# Side-chain replacements in a minibinder against a Streptomyces protein

The binder covers a surface of helices, loops and short stretches of strand, where aromatic and aliphatic side chains lie among charged ones. This surface belongs to the target, a sulfatase-modifying factor enzyme domain-containing protein from Streptomyces.

Target sequence, possibly a single domain: MGGNSWWQIGPYDADPAVAFRRAQADELAEDDRGFPDRTIEELWKSEDWAEYIFTGGTATVLDQIRTVDATAPEDGPYMRPLTREEVRAWCPHGKPTAAEWEAALRADDDLYPDRGLGRCTPLFEGGEPTRIGYWGVTAD

Starting binder, a helical chain of 69 residues: LTAEERRELFYGELAVQALAHEIAEAGPEERAAKVERLDEREADLKEKMSDDDLRELKDEAEEIDRRAQ

In silico complex, binder last:
Amino acid sequence: MGGNSWWQIGPYDADPAVAFRRAQADELAEDDRGFPDRTIEELWKSEDWAEYIFTGGTATVLDQIRTVDATAPEDGPYMRPLTREEVRAWCPHGKPTAAEWEAALRADDDLYPDRGLGRCTPLFEGGEPTRIGYWGVTAD
Amino acid sequence: LTAEERRELFYGELAVQALAHEIAEAGPEERAAKVERLDEREADLKEKMSDDDLRELKDEAEEIDRRAQ
Repeated sequence: MGGNSWWQIGPYDADPAVAFRRAQADELAEDDRGFPDRTIEELWKSEDWAEYIFTGGTATVLDQIRTVDATAPEDGPYMRPLTREEVRAWCPHGKPTAAEWEAALRADDDLYPDRGLGRCTPLFEGGEPTRIGYWGVTAD
Repeated sequence: LTAEERRELFYGELAVQALAHEIAEAGPEERAAKVERLDEREADLKEKMSDDDLRELKDEAEEIDRRAQ
């Protein structure tokens, strides 16, 4: 019981932290949850926001505070890029398209992290990274 | 502690840090109630963790807050 899996696609940047912030900003711009006109930084200074994420989550990139290194432990509400080896476990050529990534998520529940955590990976078209795939499970 | 328990306690500490920011900006009418709620959350965390573990949790949460500013 609890925890809703989710996934979304965001804009590409070679720096995962920059890409992640842009994805979060895009999500906030479409927000209808009652937190308009606040930045990501302002939200995480609010007890109401922390409680909202912990007891339900948004099922979007807003559920994680920031990116962490691909080899970091998954100990908190962070967005972790997969390592190259992790990607190759479900995409042997190492450069998944959006379609390959979506198929992998549908085929393998173990690709999802524990509640409250997020993962991401670049998505490729014609051999070039063009977007980032984000996925996770809500904390509830 | 299981991974799930650690995650819940980490979220509790994030709420404490956020509430501390709110108290610094609160008006007189709101401040007392927020301080009481902060004390309740702190007591709950202290009941569930060793002093060393709580220090580590607070250090990690403060690092996140520092980067968010």

Every structure and outcome here is computed, and none rests on a binding measurement. Each trial makes one or more replacements in the working design, the best binder so far, and is compared with it.

## Trial 1: tyrosine 11 to alanine

What happens when this tyrosine in the binder's first helix becomes alanine?

Prediction: Computed binding goes down. Tyr11 rests against target Ile53, Phe54, Pro77 and Ala139, and a methyl group probably cannot cover this hydrophobic patch. The variant cannot be placed reliably on the target, and the starting binder remains the working design.

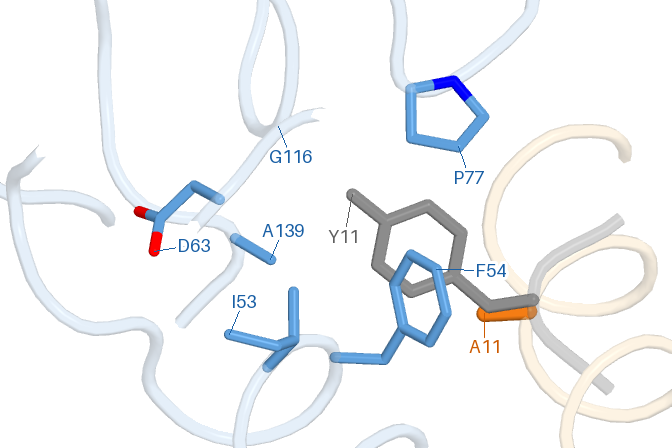
Tyrosine 11 to alanine, with the old side chain gray, the new one orange and target residues, including Ile53, Phe54 and Pro77, blue. Throughout, dashed lines are the polar contacts of just the one model drawn; the text follows the consensus of the predictions, so the two can differ.

## Trial 2: tyrosine 11 to methionine, arginine 37 to asparagine, alanine 68 to lysine

How does the binder fare with a replacement in each helix?

Prediction: The combination is computed to be unfavorable and is dropped. It removes the Tyr11 ring and the charge that pairs Arg37 with target Glu47, while enlarging Ala68, which grazes target Glu41. The new contacts are uncertain, and no single replacement can be blamed.

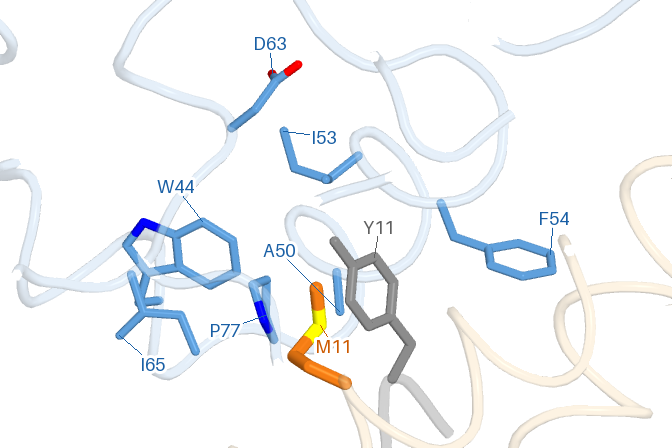
Tyrosine 11 to methionine, with target Ile53, Phe54 and Pro77.

## Trial 3: alanine 15 to methionine

What does a longer nonpolar side chain do midway along the first helix?

Prediction: The modelled interaction gets stronger. Ala15 only brushes target Glu47 and Ala50, whereas Met15 settles against Ala50 and Glu51 of that target helix. Its flexible chain probably fills space that alanine leaves open. Met15 joins the working design.

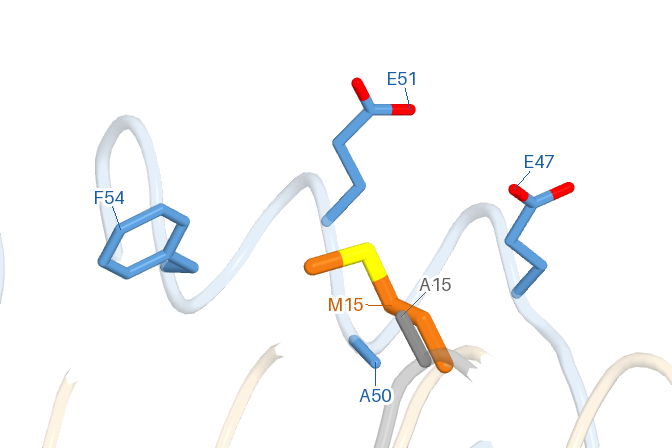
Alanine 15 to methionine, with target Glu47, Ala50, Glu51 and Phe54.

## Trial 4: tyrosine 11 to serine

Can serine, which also bears a hydroxyl, stand in for tyrosine?

Prediction: Computed binding goes down sharply, so Tyr11 stays. No dependable bound arrangement emerges. Taken with the alanine result, this suggests that the patch around target Phe54 needs the broad nonpolar face of the ring.

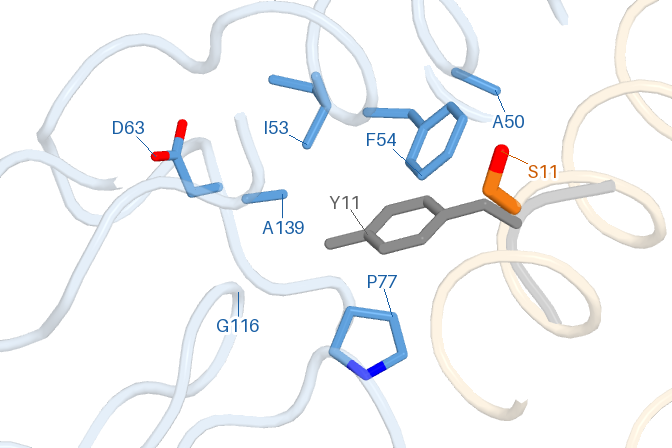
Tyrosine 11 to serine, overlaid on the earlier pose beside target Ile53, Phe54 and Pro77.

## Trial 5: arginine 7 to tyrosine, phenylalanine 10 to valine, alanine 68 to valine

What follows from changing both ends of the binder together?

Prediction: The modelled interaction gets much weaker, and the set is discarded. In the working design, Arg7 forms a salt bridge with target Asp114 and leans on target Leu117. Phe10 lightly touches target Pro77 and Tyr78, as Ala68 does target Glu41. Losing the bridge may matter, but the variant's placement is uncertain and the effects cannot be separated.

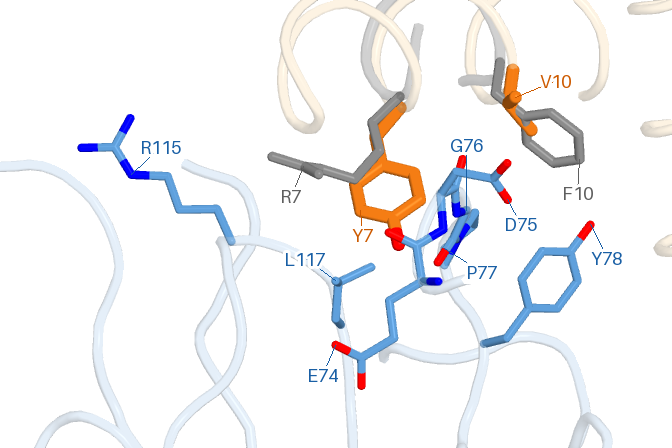
Arginine 7 to tyrosine and phenylalanine 10 to valine, overlaid on the earlier pose near target Pro77, Tyr78 and Leu117.

## Trial 6: arginine 7 to lysine

Are the two positive side chains interchangeable here?

Prediction: Lysine is computed to be strongly unfavorable, and Arg7 is retained. The variant has no trustworthy fit despite keeping the charge. Arginine's longer reach and flat guanidinium group may be what suits target Asp114 and Leu117.

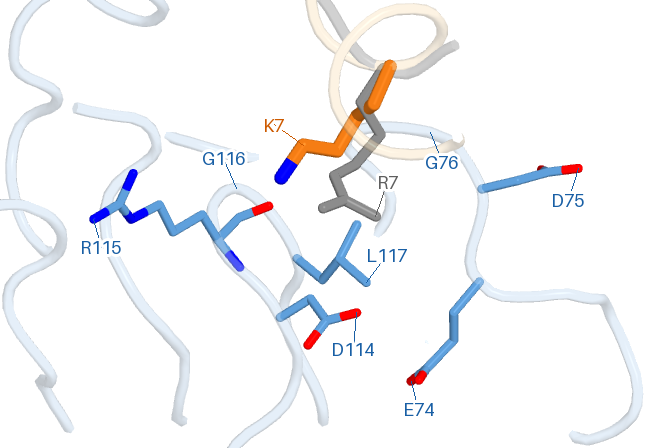
Arginine 7 to lysine, overlaid on the earlier pose near target Asp75, Asp114 and Leu117.

## Trial 7: arginine 37 to asparagine

What does this second-helix replacement do alone?

Prediction: Computed binding goes down, leaving the working design unchanged. Arg37 lies against target Glu47 and forms a salt bridge with it. Asparagine's contacts are unresolved, but a short, neutral amide cannot supply that charge pairing.

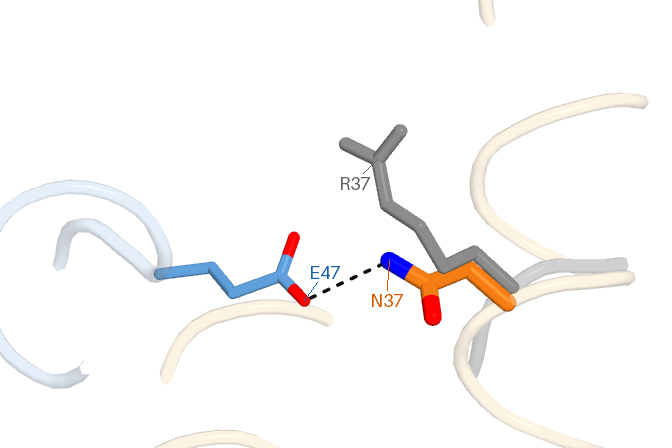
Arginine 37 to asparagine, with target Glu47.

## Trial 8: arginine 37 to isoleucine

How does a hydrophobic residue fare at the same position?

Prediction: With isoleucine the modelled interaction gets far weaker, and Arg37 stays. The complex cannot be modelled with confidence. Since polar and nonpolar neutral residues both lose ground, the positive charge facing target Glu47 is probably important.

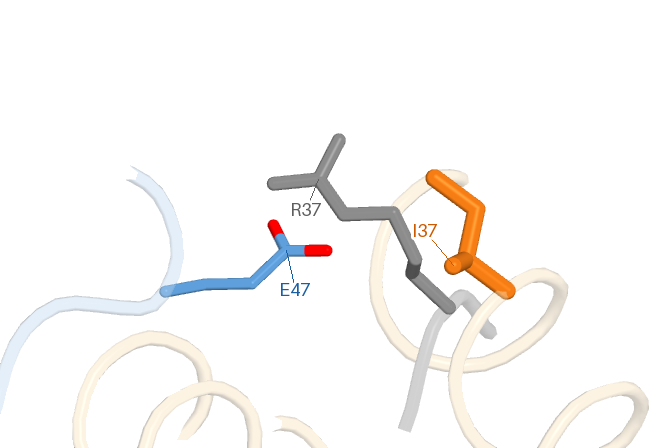
Arginine 37 to isoleucine, with target Glu47.

## Trial 9: phenylalanine 10 to leucine, alanine 18 to arginine, arginine 41 to tyrosine

What comes of redistributing rings and charges across the first two helices?

Prediction: The set is computed to be unfavorable and is not kept. Ala18 sits against target Lys45, Ser46 and Glu47, where arginine may be crowded. The Arg41 salt bridges to target Glu47 and Glu51 are forfeited, as is the Phe10 ring near target Pro77. No reliable structure results, and any of these replacements could contribute.

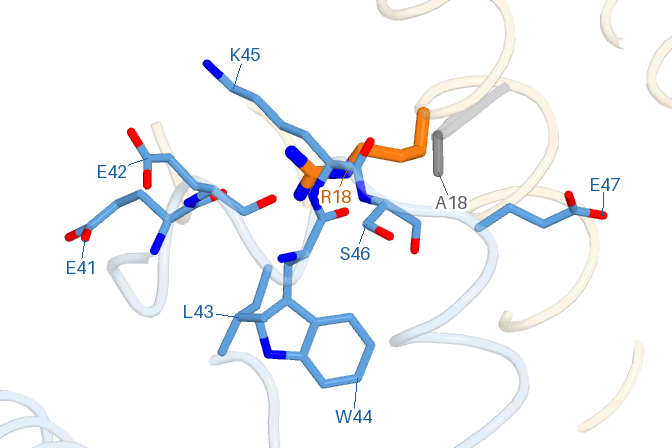
Alanine 18 to arginine, overlaid on the earlier pose beside target Lys45, Ser46 and Glu47.

## Trial 10: leucine 19 to tyrosine, histidine 21 to leucine, arginine 37 to methionine

How do these uncharged residues suit a charged stretch of the target?

Prediction: Computed binding goes down steeply, and none is carried forward. Leu19 and Arg37 normally meet target Glu47, and His21 meets target Lys45. The new contacts are unclear. Removing Arg37 is a plausible cause given trials 7 and 8, though the other replacements may add to it.

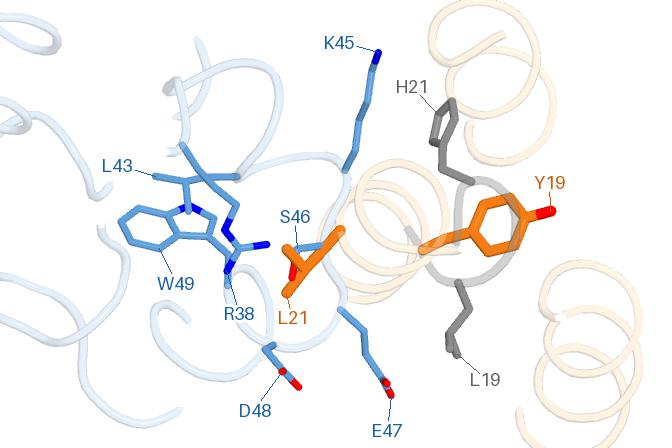
Histidine 21 to leucine and leucine 19 to tyrosine, overlaid on the earlier pose near target Lys45 and Glu47.

## Trial 11: isoleucine 64 to aspartate

What is the effect of an acid at this third-helix position?

Prediction: Aspartate is computed to be highly unfavorable and is rejected. Ile64 presses against target Tyr78. The variant finds no convincing placement, perhaps because a carboxylate gives up nonpolar contact and is costly to shield from water.

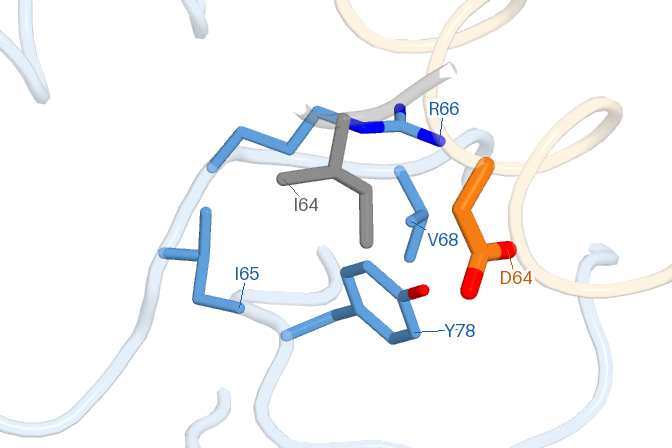
Isoleucine 64 to aspartate, overlaid on the earlier pose near target Ile65, Arg66 and Tyr78.

## Trial 12: alanine 18 to tryptophan

What does a large ring do in place of this first-helix alanine?

Prediction: The modelled interaction becomes much weaker, so Ala18 remains. Its methyl group already reaches target Lys45, Ser46 and Glu47. Tryptophan probably has no room there, although no reliable structure is available to show a clash.

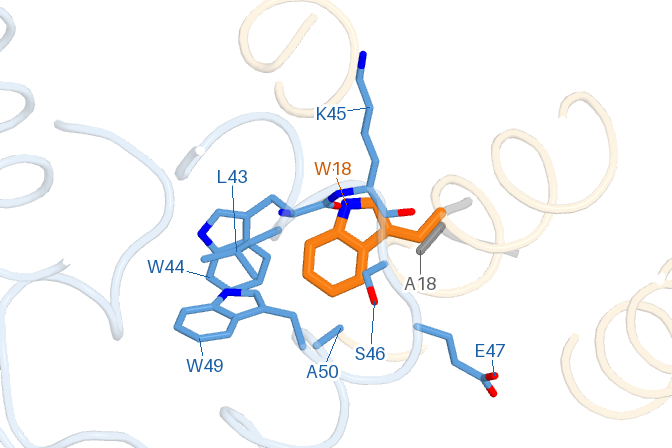
Alanine 18 to tryptophan, overlaid on the earlier pose beside target Lys45, Ser46 and Glu47.

## Trial 13: isoleucine 64 to tryptophan

What does the same ring do in the third helix?

Prediction: Computed binding goes up, and Trp64 enters the working design. Where isoleucine touches target Tyr78, tryptophan lies against target Ile65 and Arg66. The broad indole plausibly suits both an aliphatic neighbor and arginine's long side chain.

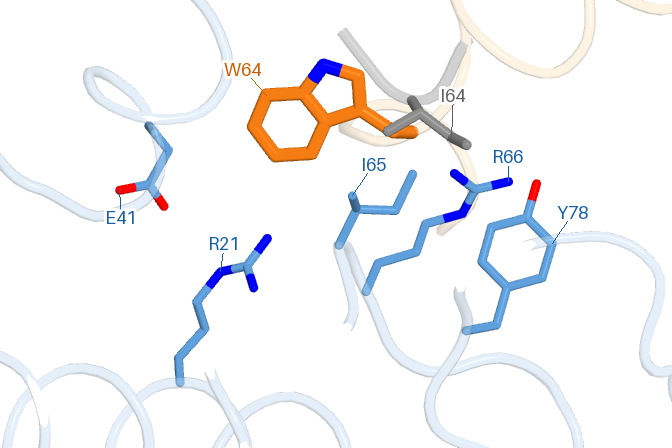
Isoleucine 64 to tryptophan, with target Ile65, Arg66 and Tyr78.

## Trial 14: arginine 67 to glutamate

What happens when a charge near the binder's C terminus is reversed?

Prediction: Glutamate is computed to be unfavorable, and the working design keeps Arg67. That arginine sits near the like charge of target Arg66, so an acid might seem apt. However, the binder adopts a different pose in which Glu67 has no consistent target partner. The contacts do not explain the shift.

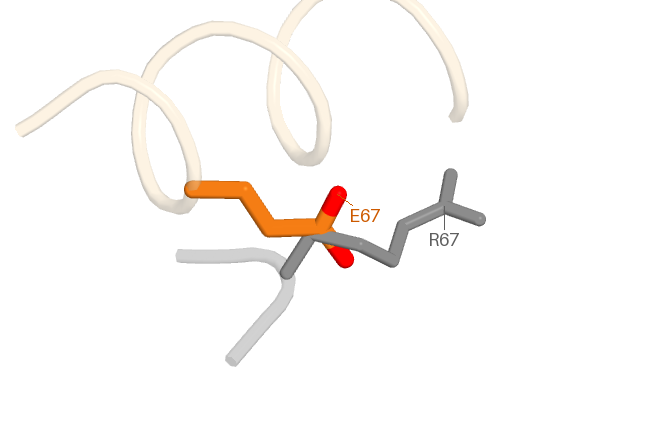
Arginine 67 to glutamate, with the old binder overlaid on the new pose and no target residue near enough to draw.

## Trial 15: glutamate 22 to aspartate

Does shortening this first-helix acid matter?

Prediction: With aspartate the modelled interaction gets weaker, and Glu22 stays. Glu22 touches target Ser46 and hydrogen-bonds to the backbone of target Glu47, despite their like charges. Asp22, in a different pose, forms a salt bridge with target Arg115 near target Asp114. The shorter chain may be unable to reach the original backbone partner.

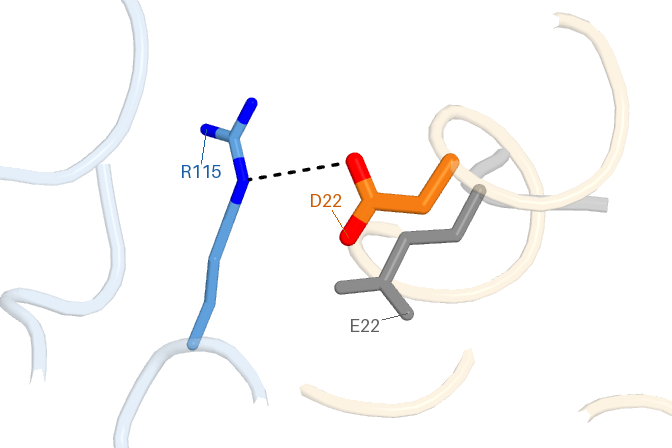
Glutamate 22 to aspartate near target Arg115, with the old binder overlaid on the new pose.

## Trial 16: arginine 41 to tyrosine

How does this second-helix tyrosine fare by itself?

Prediction: Computed binding goes down, so Arg41 is kept. Its salt bridges to target Glu47 and Glu51 give way to a glancing contact with Glu47, which likely explains the loss. Elsewhere, binder Arg7 loses target Asp114, while binder Arg6 and Met15 gain contact with target Asp75 and Phe54, respectively.

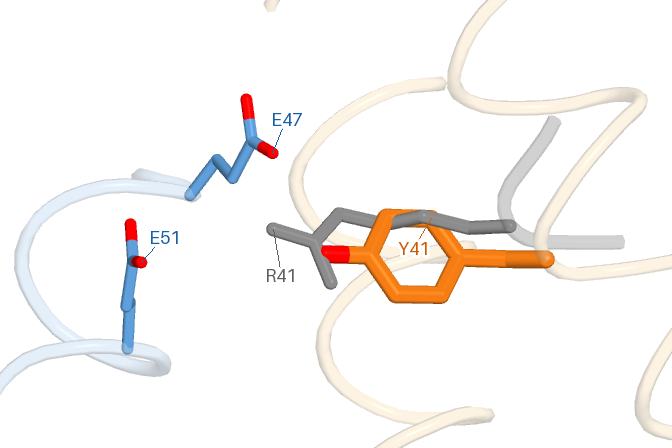
Arginine 41 to tyrosine, with target Glu47 and Glu51.

## Trial 17: glutamate 13 to valine, tryptophan 64 to isoleucine, arginine 67 to glutamate

What results when the charge reversal comes with two other replacements?

Prediction: The combination is computed to be favorable, and all three are carried forward. Glu67 now forms a salt bridge with target Arg66, replacing a like-charge pairing. Ile64 keeps tryptophan's contacts with target Ile65 and Arg66 and adds target Tyr78. Position 13 makes no lasting target contact before or after. Binder Arg6 also gains target Asp75, and Met15 gains target Phe54.

The contrast with trial 14 suggests that Glu67 depends on its surroundings, perhaps on a smaller neighbor at position 64, but no replacement can be credited alone.

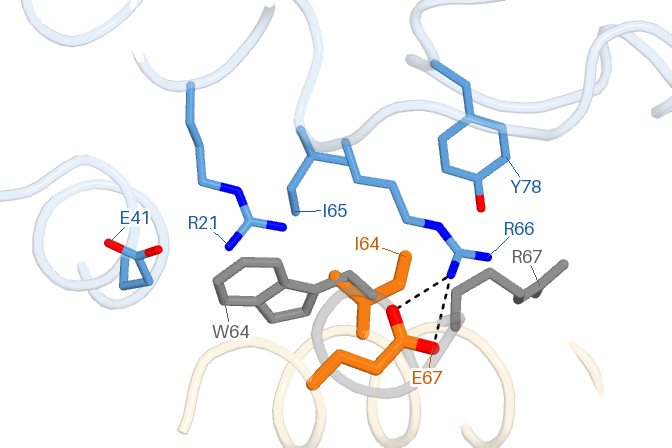
Tryptophan 64 to isoleucine and arginine 67 to glutamate, with target Ile65, Arg66 and Tyr78.

## Trial 18: alanine 68 to asparagine

What does an amide do at the end of the third helix?

Prediction: The modelled interaction gets stronger, and Asn68 is kept. Like alanine, it rests against target Glu41, but it also hydrogen-bonds to target Arg21. That bond, which a methyl group cannot make, probably accounts for the gain.

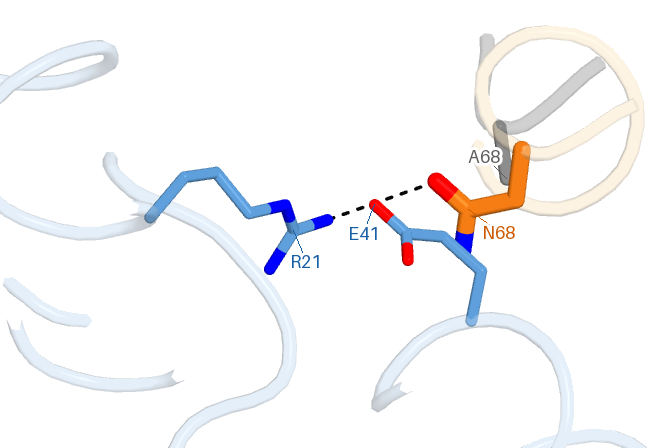
Alanine 68 to asparagine, with target Arg21 and Glu41.

## The final design

The design from trial 18 is the best overall, with computed binding far above that of the start. It carries glutamate 13 to valine, alanine 15 to methionine, arginine 67 to glutamate and alanine 68 to asparagine, and its interface is predicted with confidence.

Final sequence: LTAEERRELFYGVLMVQALAHEIAEAGPEERAAKVERLDEREADLKEKMSDDDLRELKDEAEEIDRENQ

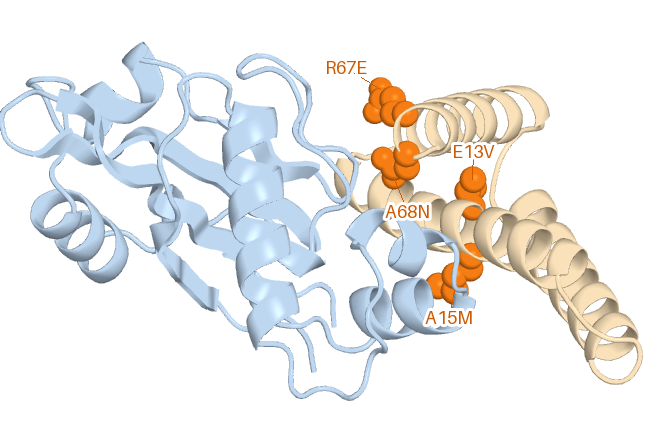
The final complex, with the target pale blue, the binder pale orange and side chains that differ from the start as orange spheres.

## What this target wants from a binder

On the first helix, the predictions favor tyrosine at position 11 against target Phe54 and Pro77, methionine at 15 across target Ala50, Glu51 and Phe54, and a small alanine at 18. They prefer arginine to lysine at 7, beside target Leu117, and glutamate to aspartate at 22, where it reaches the backbone of target Glu47.

On the second helix, they favor arginine at 37 and 41, facing the acidic patch of target Glu47 and Glu51. On the third, they favor a hydrophobic residue at 64 near target Ile65 and Tyr78, and asparagine at 68 to meet target Arg21. Glutamate at 67 pairs with target Arg66, but is favored only in the designs that also carry Val13 and Ile64.

The predictions argue against shrinking binder position 11, adding bulk at 18, removing the positive charge at 37 or 41, and placing an acid at 64. At 7 and 22, they disfavor a shorter side chain even when the charge is preserved.